# Fitting an antibody Fv to a TIGR04076 family protein

The site on this TIGR04076 family protein from Actinomycetota posed a problem of mixed chemistry. Acidic and basic side chains lay among exposed hydrophobic ones, so an antibody had to cover greasy patches while finding partners for the charges it shielded from water.

Target sequence: MLPGSERVRVVVEKIDEMRGSGRVGDSFEVNGTALTLPPGGTFCPEALAVVLPIVVMRQSPLPADSWLIRKPWICGADARENLVMRVEGLDADEQESTEPGTEVTE

Starting Fv: VH: EVQLVQSGAEVKKPGSSVKVSCKASGYTFNNYVISWVRQAPGQGLEWMGEIIPLYGTTYYAQKFQGRVTITADESTSTAYMELSSLRSEDTAVYYCARTRTTTVYFDYWGQGTLVTVSS VL: NFMLTQPHSVSESPGKTVTISCTRSSGGTIGSDNQWYQQRPGSAPTTVIYRVNERPSGVPDRFSGSIDSSSNSASLTISGLKTEDEADYYCQSHEVFEVSIVFGGGTKLTVL

The two are predicted to dock like this:
């Protein structure tokens, strides 16, 4: 199974109609059990309540049929707003290289 | 060092098939998605599809659904893209590229494989 | 699928700043997961910006990205232009709830 990610970020991906729930790009991170926001950032508490159980799912191993693997989006509570959040794992999938992606040359 | 090394250039006739390989090294093959992206001469990039080697799961762009087959061999750390019923407009450089299994940005690209379709 | 529209070409002098736009067609918003790739002639693309404004290791900080929801666009900004920045640049986005990766048409940057 794909391992869960201890570090998870949630980002507001899209909003069809702004209704005060926040802005595209609003985010928070959870590391284990600790939630943080960017300095000076805010996050809509209704959207947060919808997505927090999904963060816990992302911190657990993902079976082959998990939608979190390639379709990691969830809607917020207000159907008219259609706020869409992306749930992303921040932990590296590979531990054998100290710097994956650092070999990009200009 | 992460590397994606592709098979050599090919010349094909219309109606035939081509199979391009992409051998991965420097990382755990199953932990990353391999995508195939093509680029016709003088044109932009076009995503064709992907495979999740860990599960064997594939997704294809609608344009290529039914003509493209993407496979992976975990024992050789190699992905393959096969395109059938070739036409002259399929002449392009074909790239493999990887993402993390849960992301959509490519961090490494193969060197590209020129496939020329002519009669 | 949707389209991502980029200017065909842009040019600017060394040391100056250039911005390359990437606008999503109707049918949805551009979203917050947007990438930029650089491609020099005869070479494979390389990533210069991912997730709007993140840089891979080794990409200089004069490369930056942004999103403007009101214009439904993403932008790549290159400050302190160098002749080595002359290349084709592609933006990339995706459709939500689908496994669908979409590239912009590309922009040829000339440094004069």
């Amino acid at each position: 199974m794909l391992p869960g990610s201890e570090r998870v970020r949630v980002v507001v991906e899209k909003i069809d109609e702004m209704r005060g729930s926040g802005r595209v790009g609003d985010s928070f991170e959870v590391n284990g059990t600790a939630l943080t926001l960017p300095p000076g950032g805010t996050f809509c508490p209704e959207a947060l309540a919808v997505v927090l159980p999904i963060v816990v799912m992302r911190q657990s191993p993902l079976p082959a049929d998990s939608w979190l693997i390639r379709k990691p989006w969830i809607c917020g509570a207000d159907a008219r707003e259609n706020l869409v959040m992306r749930v992303e794992g921040l932990d590296a999938d590979e531990q054998e290289s100290t710097e994956p992606g650092t070999e990009v040359t200009e | 060092e992460v590397q994606l090394v592709q098979s050599g250039a090919e010349v094909k006739k219309p109606g035939s098939s081509v199979k391009v390989s992409c051998k991965a090294s420097g990382y755990t093959f199953n932990n990353y998605v391999i995508s195939w992206v093509r680029q016709a001469p003088g044109q932009g990039l076009e995503w064709m599809g992907e495979i999740i080697p860990l599960y064997g799961t594939t997704y294809y762009a609608q344009k290529f659904q039914g003509r493209v087959t993407i496979t992976a061999d975990e024992s050789t750390s190699t992905a393959y893209m096969e395109l059938s019923s070739l036409r002259s407009e399929d002449t392009a450089v074909y790239y493999c590229a990887r993402t993390r299994t849960t992301t959509v940005y490519f961090d490494y690209w193969g060197q590209g494989t020129l496939v020329t379709v002519s009669s | 699928n949707f389209m991502l529209t980029q200017p065909h070409s842009v040019s600017e002098s060394p040391g100056k700043t250039v911005t390359i736009s990437c606008t999503r067609s109707s049918g949805g918003t551009i979203g917050s997961d947007n990438q930029w790739y650089q491609q020099r002639p005869g070479s494979a693309p390389t990533t210069v910006i991912y997730r709007v404004n993140e840089r891979p290791s080794g990409v200089p900080d004069r490369f930056s990205g942004s999103i403007d929801s009101s214009s439904n666009s993403a932008s790549l900004t290159i400050s302190g232009l160098k002749t080595e920045d002359e290349a084709d640049y592609y933006c990339q986005s995706h459709e939500v709830f689908e496994v669908s990766i979409v590239f912009g048409g590309g922009t040829k940057l000339t440094v004069l």

Residues are numbered sequentially along each chain, not by an antibody scheme. At the outset, heavy-chain E50 paired with target R70, light-chain D33 paired with target R86, and light-chain CDR3 covered target W73 and V84.

All structures and changes in binding were computed predictions, and none was checked by experiment. Each round was compared with the working design, the best one up to that point.

## Round 1: light-chain T29I

Light-chain T29, in CDR1, hydrogen-bonded through its backbone to target K14. Isoleucine ranked far lower and was dropped. No reliable binding pose emerged, leaving the cause unclear.

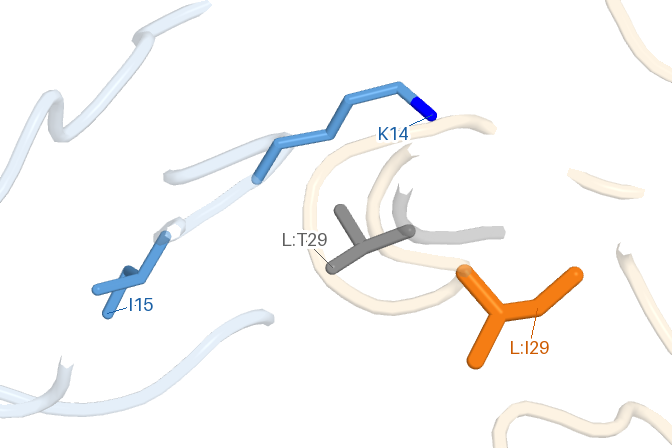
Light-chain T29I, overlaid on the earlier pose near target K14 and I15, with the old side chain gray, the new one orange and target residues blue. Each close-up shows one of several predicted models, with close polar atoms joined by dashes; the discussion ignores those that don't recur across predictions.

## Round 2: heavy-chain Y59F/T101V

Heavy-chain Y59 in CDR2 rested on target R70, while heavy-chain T101 in CDR3 touched target L2 and made backbone hydrogen bonds to R70 and D93. The pair underperformed in silico and was discarded. Both new residues still contacted target R70, but valine lost L2 and D93. Each mutation removed a hydroxyl, and either could have been responsible.

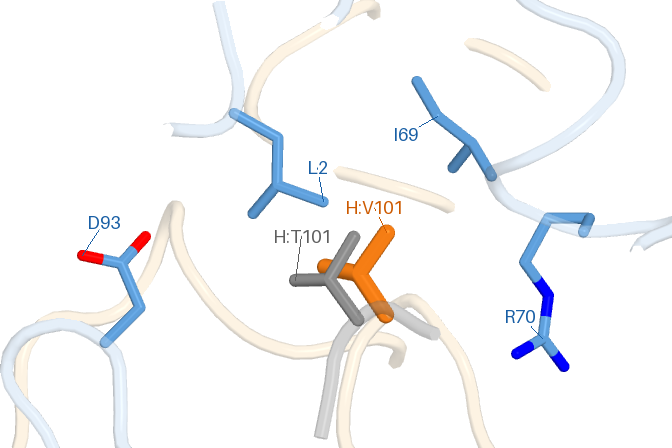
Heavy-chain T101V beside target L2, I69, R70 and D93.

## Round 3: heavy-chain R98Y/light-chain T29Q

Heavy-chain R98 in CDR3 had no consistent target partner, and light-chain T29 bonded to target K14. This variant fell far below the working design and was rejected. It could not be placed confidently on the target, so contacts offered no explanation.

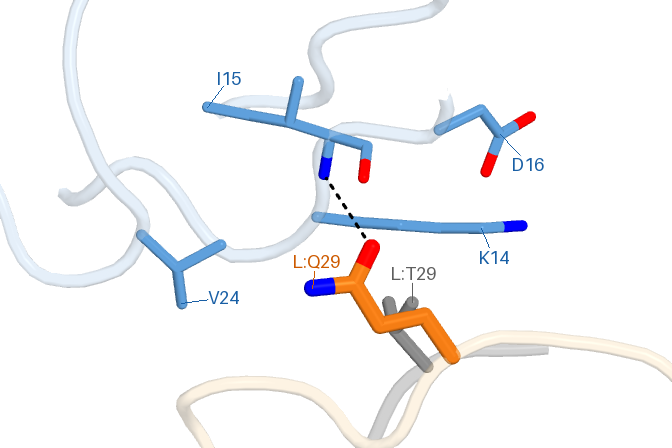
Light-chain T29Q near target K14, I15, D16 and V24.

## Round 4: heavy-chain L54V/light-chain V99N

Heavy-chain L54 in CDR2 lay against target L2, and light-chain V99 in CDR3 against target R70 and K71. Ranking far lower, the pair was set aside. No dependable pose resulted, though shortening one hydrophobic side chain and making another polar may have cost packing.

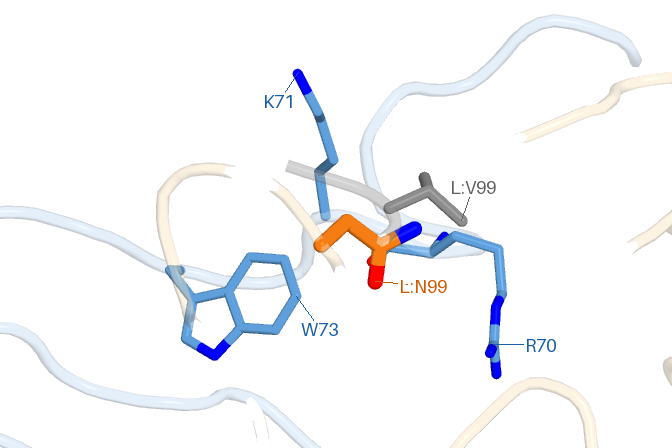
Light-chain V99N near target R70, K71 and W73.

## Round 5: light-chain S32A/V96P

Light-chain S32 in CDR1 hydrogen-bonded to target V12, E13 and R86, while light-chain V96 in CDR3 contacted target E13, K14, W73 and V84. The variant ranked higher and became the working design.

In a shifted pose, alanine kept only the backbone bond to target E13, and proline still covered K14, W73 and V84. Proline may have stiffened the loop in a useful shape, but neither mutation was tested alone.

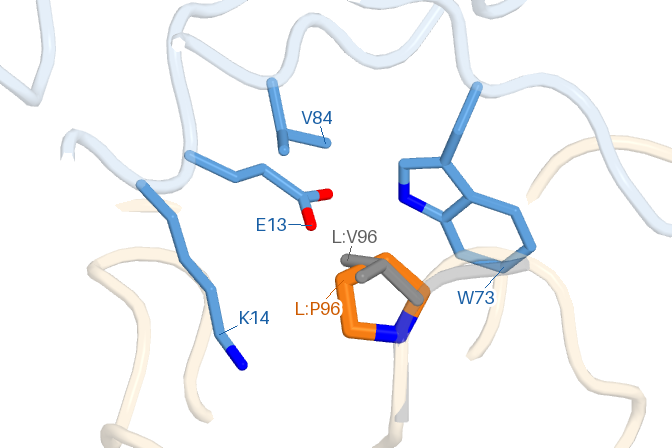
Light-chain V96P with target E13, K14, W73 and V84.

## Round 6: heavy-chain I52L

Heavy-chain I52, in CDR2, leaned on target R70. Leucine outperformed it in silico and was carried forward.

The new side chain only grazed target I69, but heavy-chain Y59 gained contact with target K71, and heavy-chain T101 with target I69. Moving the side chain's branch point may have let these neighbours settle better, despite two lost backbone bonds to target R70.

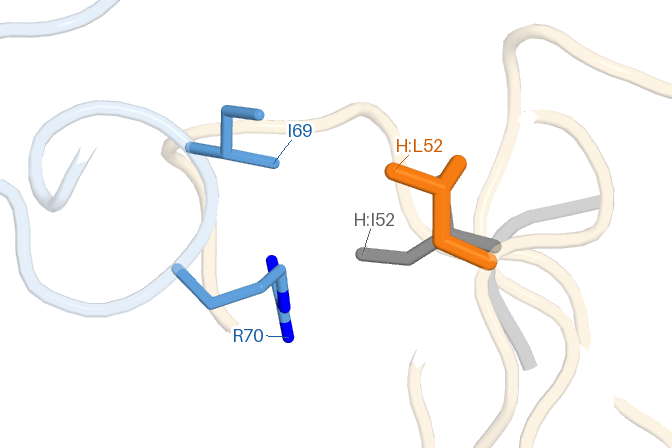
Heavy-chain I52L beside target I69 and R70.

## Round 7: heavy-chain R100K

Heavy-chain R100, in CDR3, hydrogen-bonded to the target backbone at G89, L90 and D91. Lysine ranked about the same and was not adopted. It kept the charge but traded those bonds for a backbone bond to target R70, suggesting that they were replaceable.

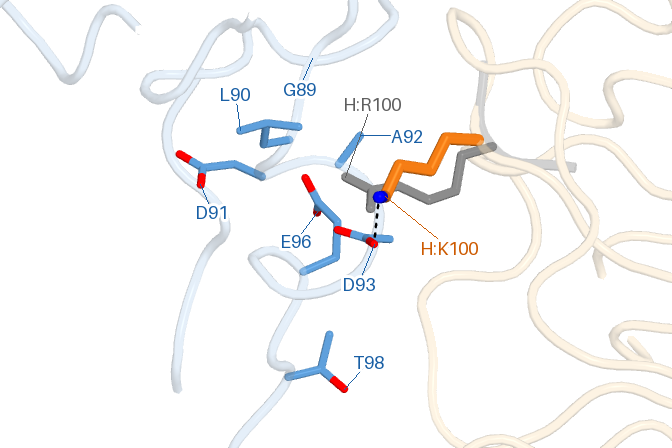
Heavy-chain R100K near target G89, L90 and D91.

## Round 8: heavy-chain R100L/light-chain E98D

Heavy-chain R100 held that same stretch of target backbone, while light-chain E98 in CDR3 brushed target W73. Together the mutations underperformed by a wide margin in silico and were dropped. Leucine touched target T98 without the hydrogen bonds, and aspartate still brushed W73. Since lysine was tolerated, losing the positive charge was a plausible cause, although aspartate may have contributed.

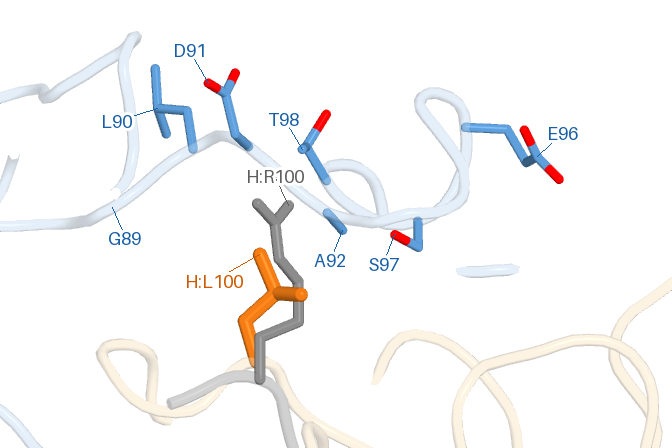
Heavy-chain R100L near target G89, D91 and T98.

## Round 9: light-chain R51N

Light-chain R51, in CDR2, formed a salt bridge with target E88 but sat close to the like-charged target R9. Asparagine ranked lower, so arginine stayed. The neutral amide hydrogen-bonded to target R86 and E88, which apparently did not repay the lost salt bridge, even with the repulsion relieved.

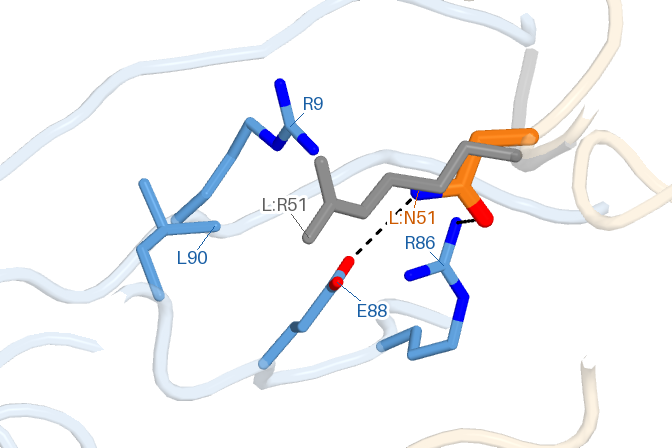
Light-chain R51N among target R9, R86 and E88.

## Round 10: heavy-chain L52Y

Heavy-chain L52 made only glancing contact with target I69. With tyrosine there, the design ranked far lower, and leucine was retained. The ring packed against target I69, but heavy-chain N31 lost target L2 and heavy-chain R100 lost bonds to target L90 and D91. The extra bulk probably displaced other contacts.

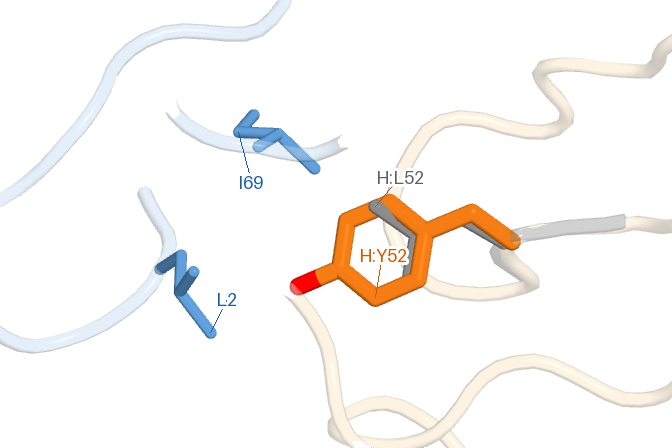
Heavy-chain L52Y beside target L2 and I69.

## Round 11: heavy-chain T102L

Heavy-chain T102, in CDR3, sat among target R58, I69 and P72 and hydrogen-bonded to I69, R86 and G89. Leucine underperformed heavily in silico and was rejected. The pose moved, putting leucine against target L2 and I69 and away from R58. A larger, nonpolar side chain seemed poorly suited to this partly charged pocket.

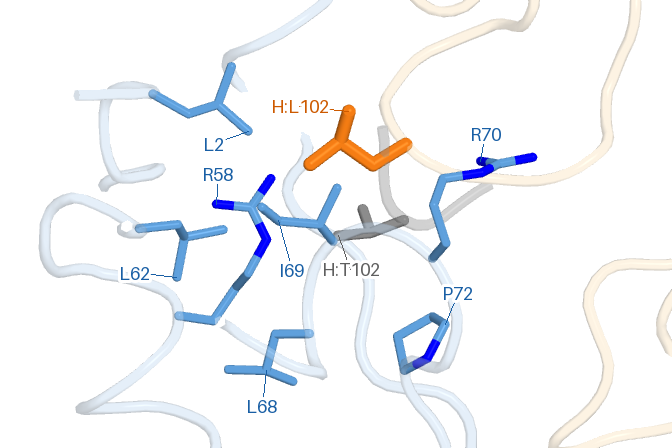
Heavy-chain T102L with target L2, R58, I69 and P72.

## Round 12: heavy-chain T102D

The same heavy-chain threonine touched target R58 without offering an opposite charge. Aspartate ranked higher and joined the working design.

It formed a salt bridge with target R58, contacted P72 and E88, and kept a bond to G89. Heavy-chain R100 also gained a salt bridge with target E88. Charge pairing by a compact side chain was the likely benefit, since leucine, similar in shape but uncharged, had fared so differently.

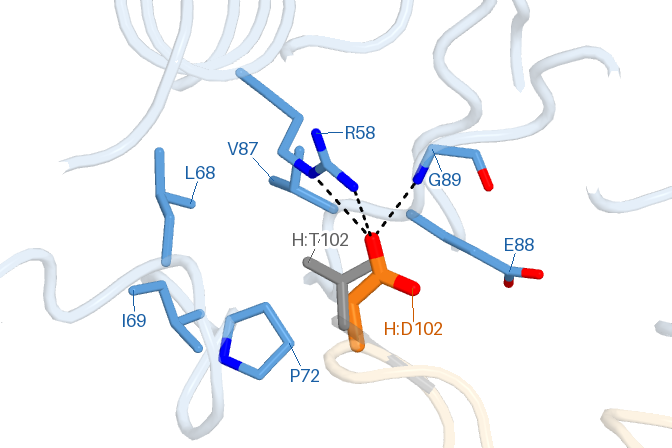
Heavy-chain T102D with target R58, P72, E88 and G89.

## Round 13: heavy-chain T101V/D107L

In CDR3, heavy-chain T101 contacted target L2, I69 and R70, and heavy-chain D107 rested on target T98 and P100. The ranking was essentially unchanged, and neither mutation was kept. In a shifted pose, valine held target L2 and R70 while leucine skimmed E94. These contacts did not explain why valine was tolerated in this pairing when round 2 had ranked lower.

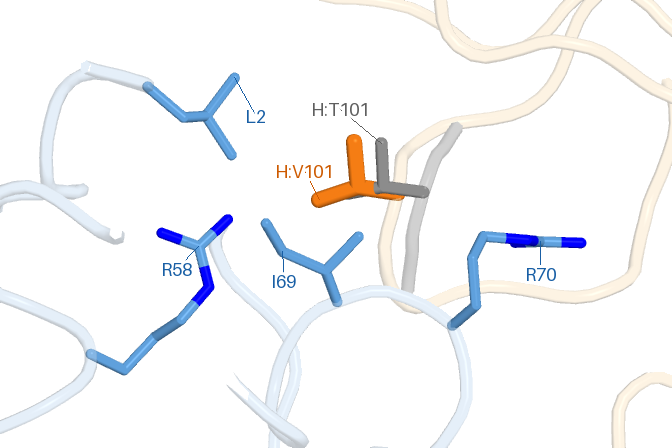
Heavy-chain T101V near target L2, R58, I69 and R70.

## Round 14: light-chain T29F

Light-chain T29 still made its backbone bond to target K14. Phenylalanine ranked lower and was discarded. It lay against target K14, but that bond disappeared, as did the lysine's salt bridge with light-chain E95. All three replacements tried here were larger than threonine, hinting that the loop preferred a small residue.

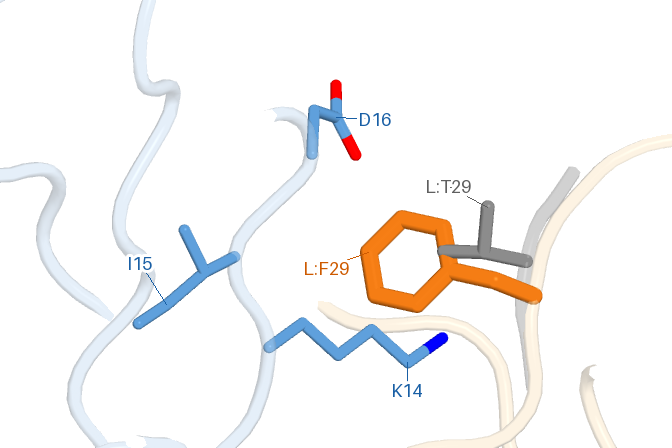
Light-chain T29F beside target K14, I15 and D16.

## Round 15: heavy-chain Y55I

Heavy-chain Y55, in CDR2, nestled among target M1, P63, A64 and I69 and hydrogen-bonded to the backbone of L2 and L62. Isoleucine underperformed in silico, so tyrosine remained. Only the contact with target A64 survived, probably because isoleucine lacked both the ring's reach and its hydroxyl.

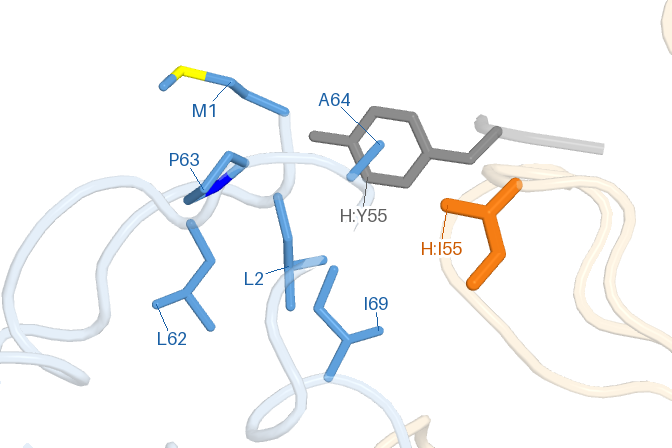
Heavy-chain Y55I with target M1, L2, L62, P63, A64 and I69.

## Round 16: light-chain S57K

Light-chain S57, in CDR2, hydrogen-bonded to target E99. Lysine ranked about level and was not taken up. Despite its complementary charge, it found no lasting partner, suggesting that this contact with the target's tail contributed little.

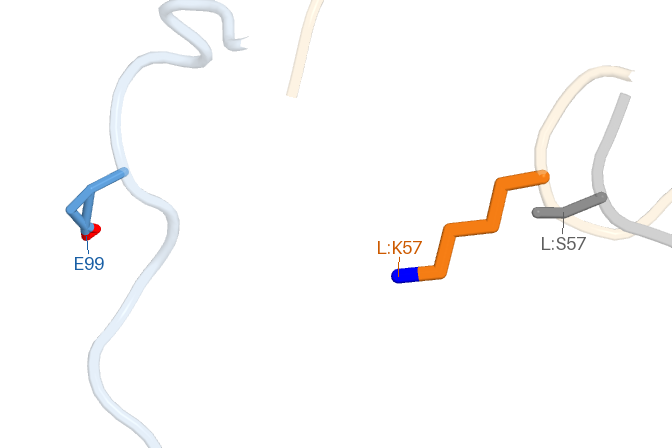
Light-chain S57K near target E99.

## Round 17: heavy-chain Y105H/light-chain R55N

Heavy-chain Y105 in CDR3 bonded to target T98 and touched P100, whereas light-chain R55 in CDR2 had no regular contact. The pair performed much like the working design in silico, and that design was kept. Neither new residue engaged the target steadily, again implying that the tail contacts were dispensable.

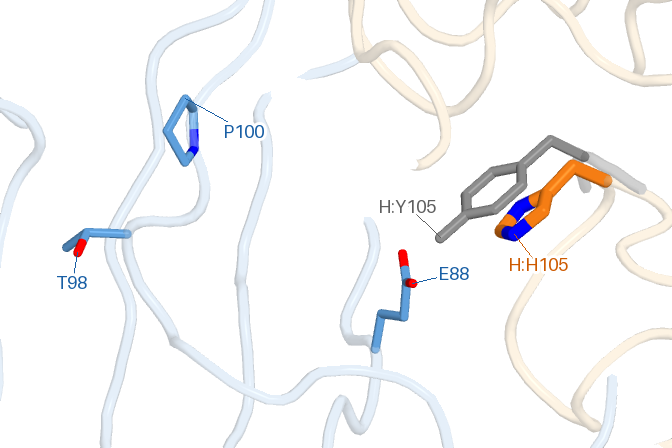
Heavy-chain Y105H near target E88, T98 and P100.

## The final design: heavy-chain I52L/T102D and light-chain S32A/V96P

The best design came from round 12. It ranked far higher than the starting Fv, and its interface was predicted with confidence.

Final Fv: VH: EVQLVQSGAEVKKPGSSVKVSCKASGYTFNNYVISWVRQAPGQGLEWMGEILPLYGTTYYAQKFQGRVTITADESTSTAYMELSSLRSEDTAVYYCARTRTDTVYFDYWGQGTLVTVSS VL: NFMLTQPHSVSESPGKTVTISCTRSSGGTIGADNQWYQQRPGSAPTTVIYRVNERPSGVPDRFSGSIDSSSNSASLTISGLKTEDEADYYCQSHEPFEVSIVFGGGTKLTVL

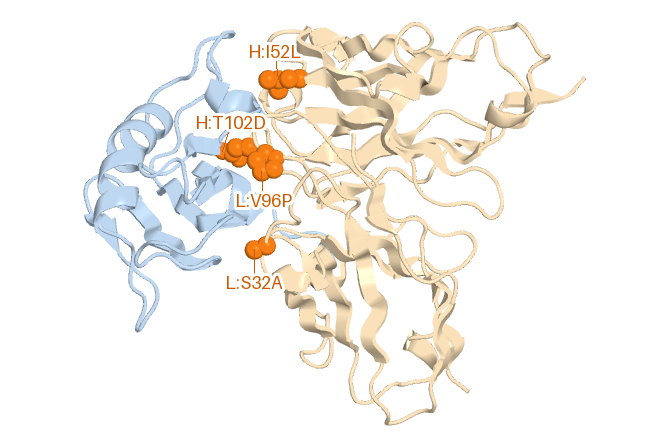
The final complex, with the target pale blue, the antibody pale orange and the mutated side chains as orange spheres.

## What this target wants from a binder

On the heavy chain, the predictions favored a compact acid at 102 facing target R58, leucine at 52, and tyrosine at 55 for both packing and hydrogen bonding. Either arginine or lysine served at heavy-chain 100. On the light chain, they favored threonine at 29, arginine at 51 opposite target E88, and alanine at 32 together with proline at 96. Heavy-chain E50 and light-chain D33 supplied further salt bridges, and light-chain F97 covered the target W73 patch, though none of these three was varied.

The predictions argued against a bulky ring at heavy-chain 52, a large hydrophobe at heavy-chain 102, and bigger residues at light-chain 29. They also disfavored changing heavy-chain L54 and light-chain V99 together to less hydrophobic residues. Contacts with the target's tail around E99 and P100 appeared to matter little to predicted binding.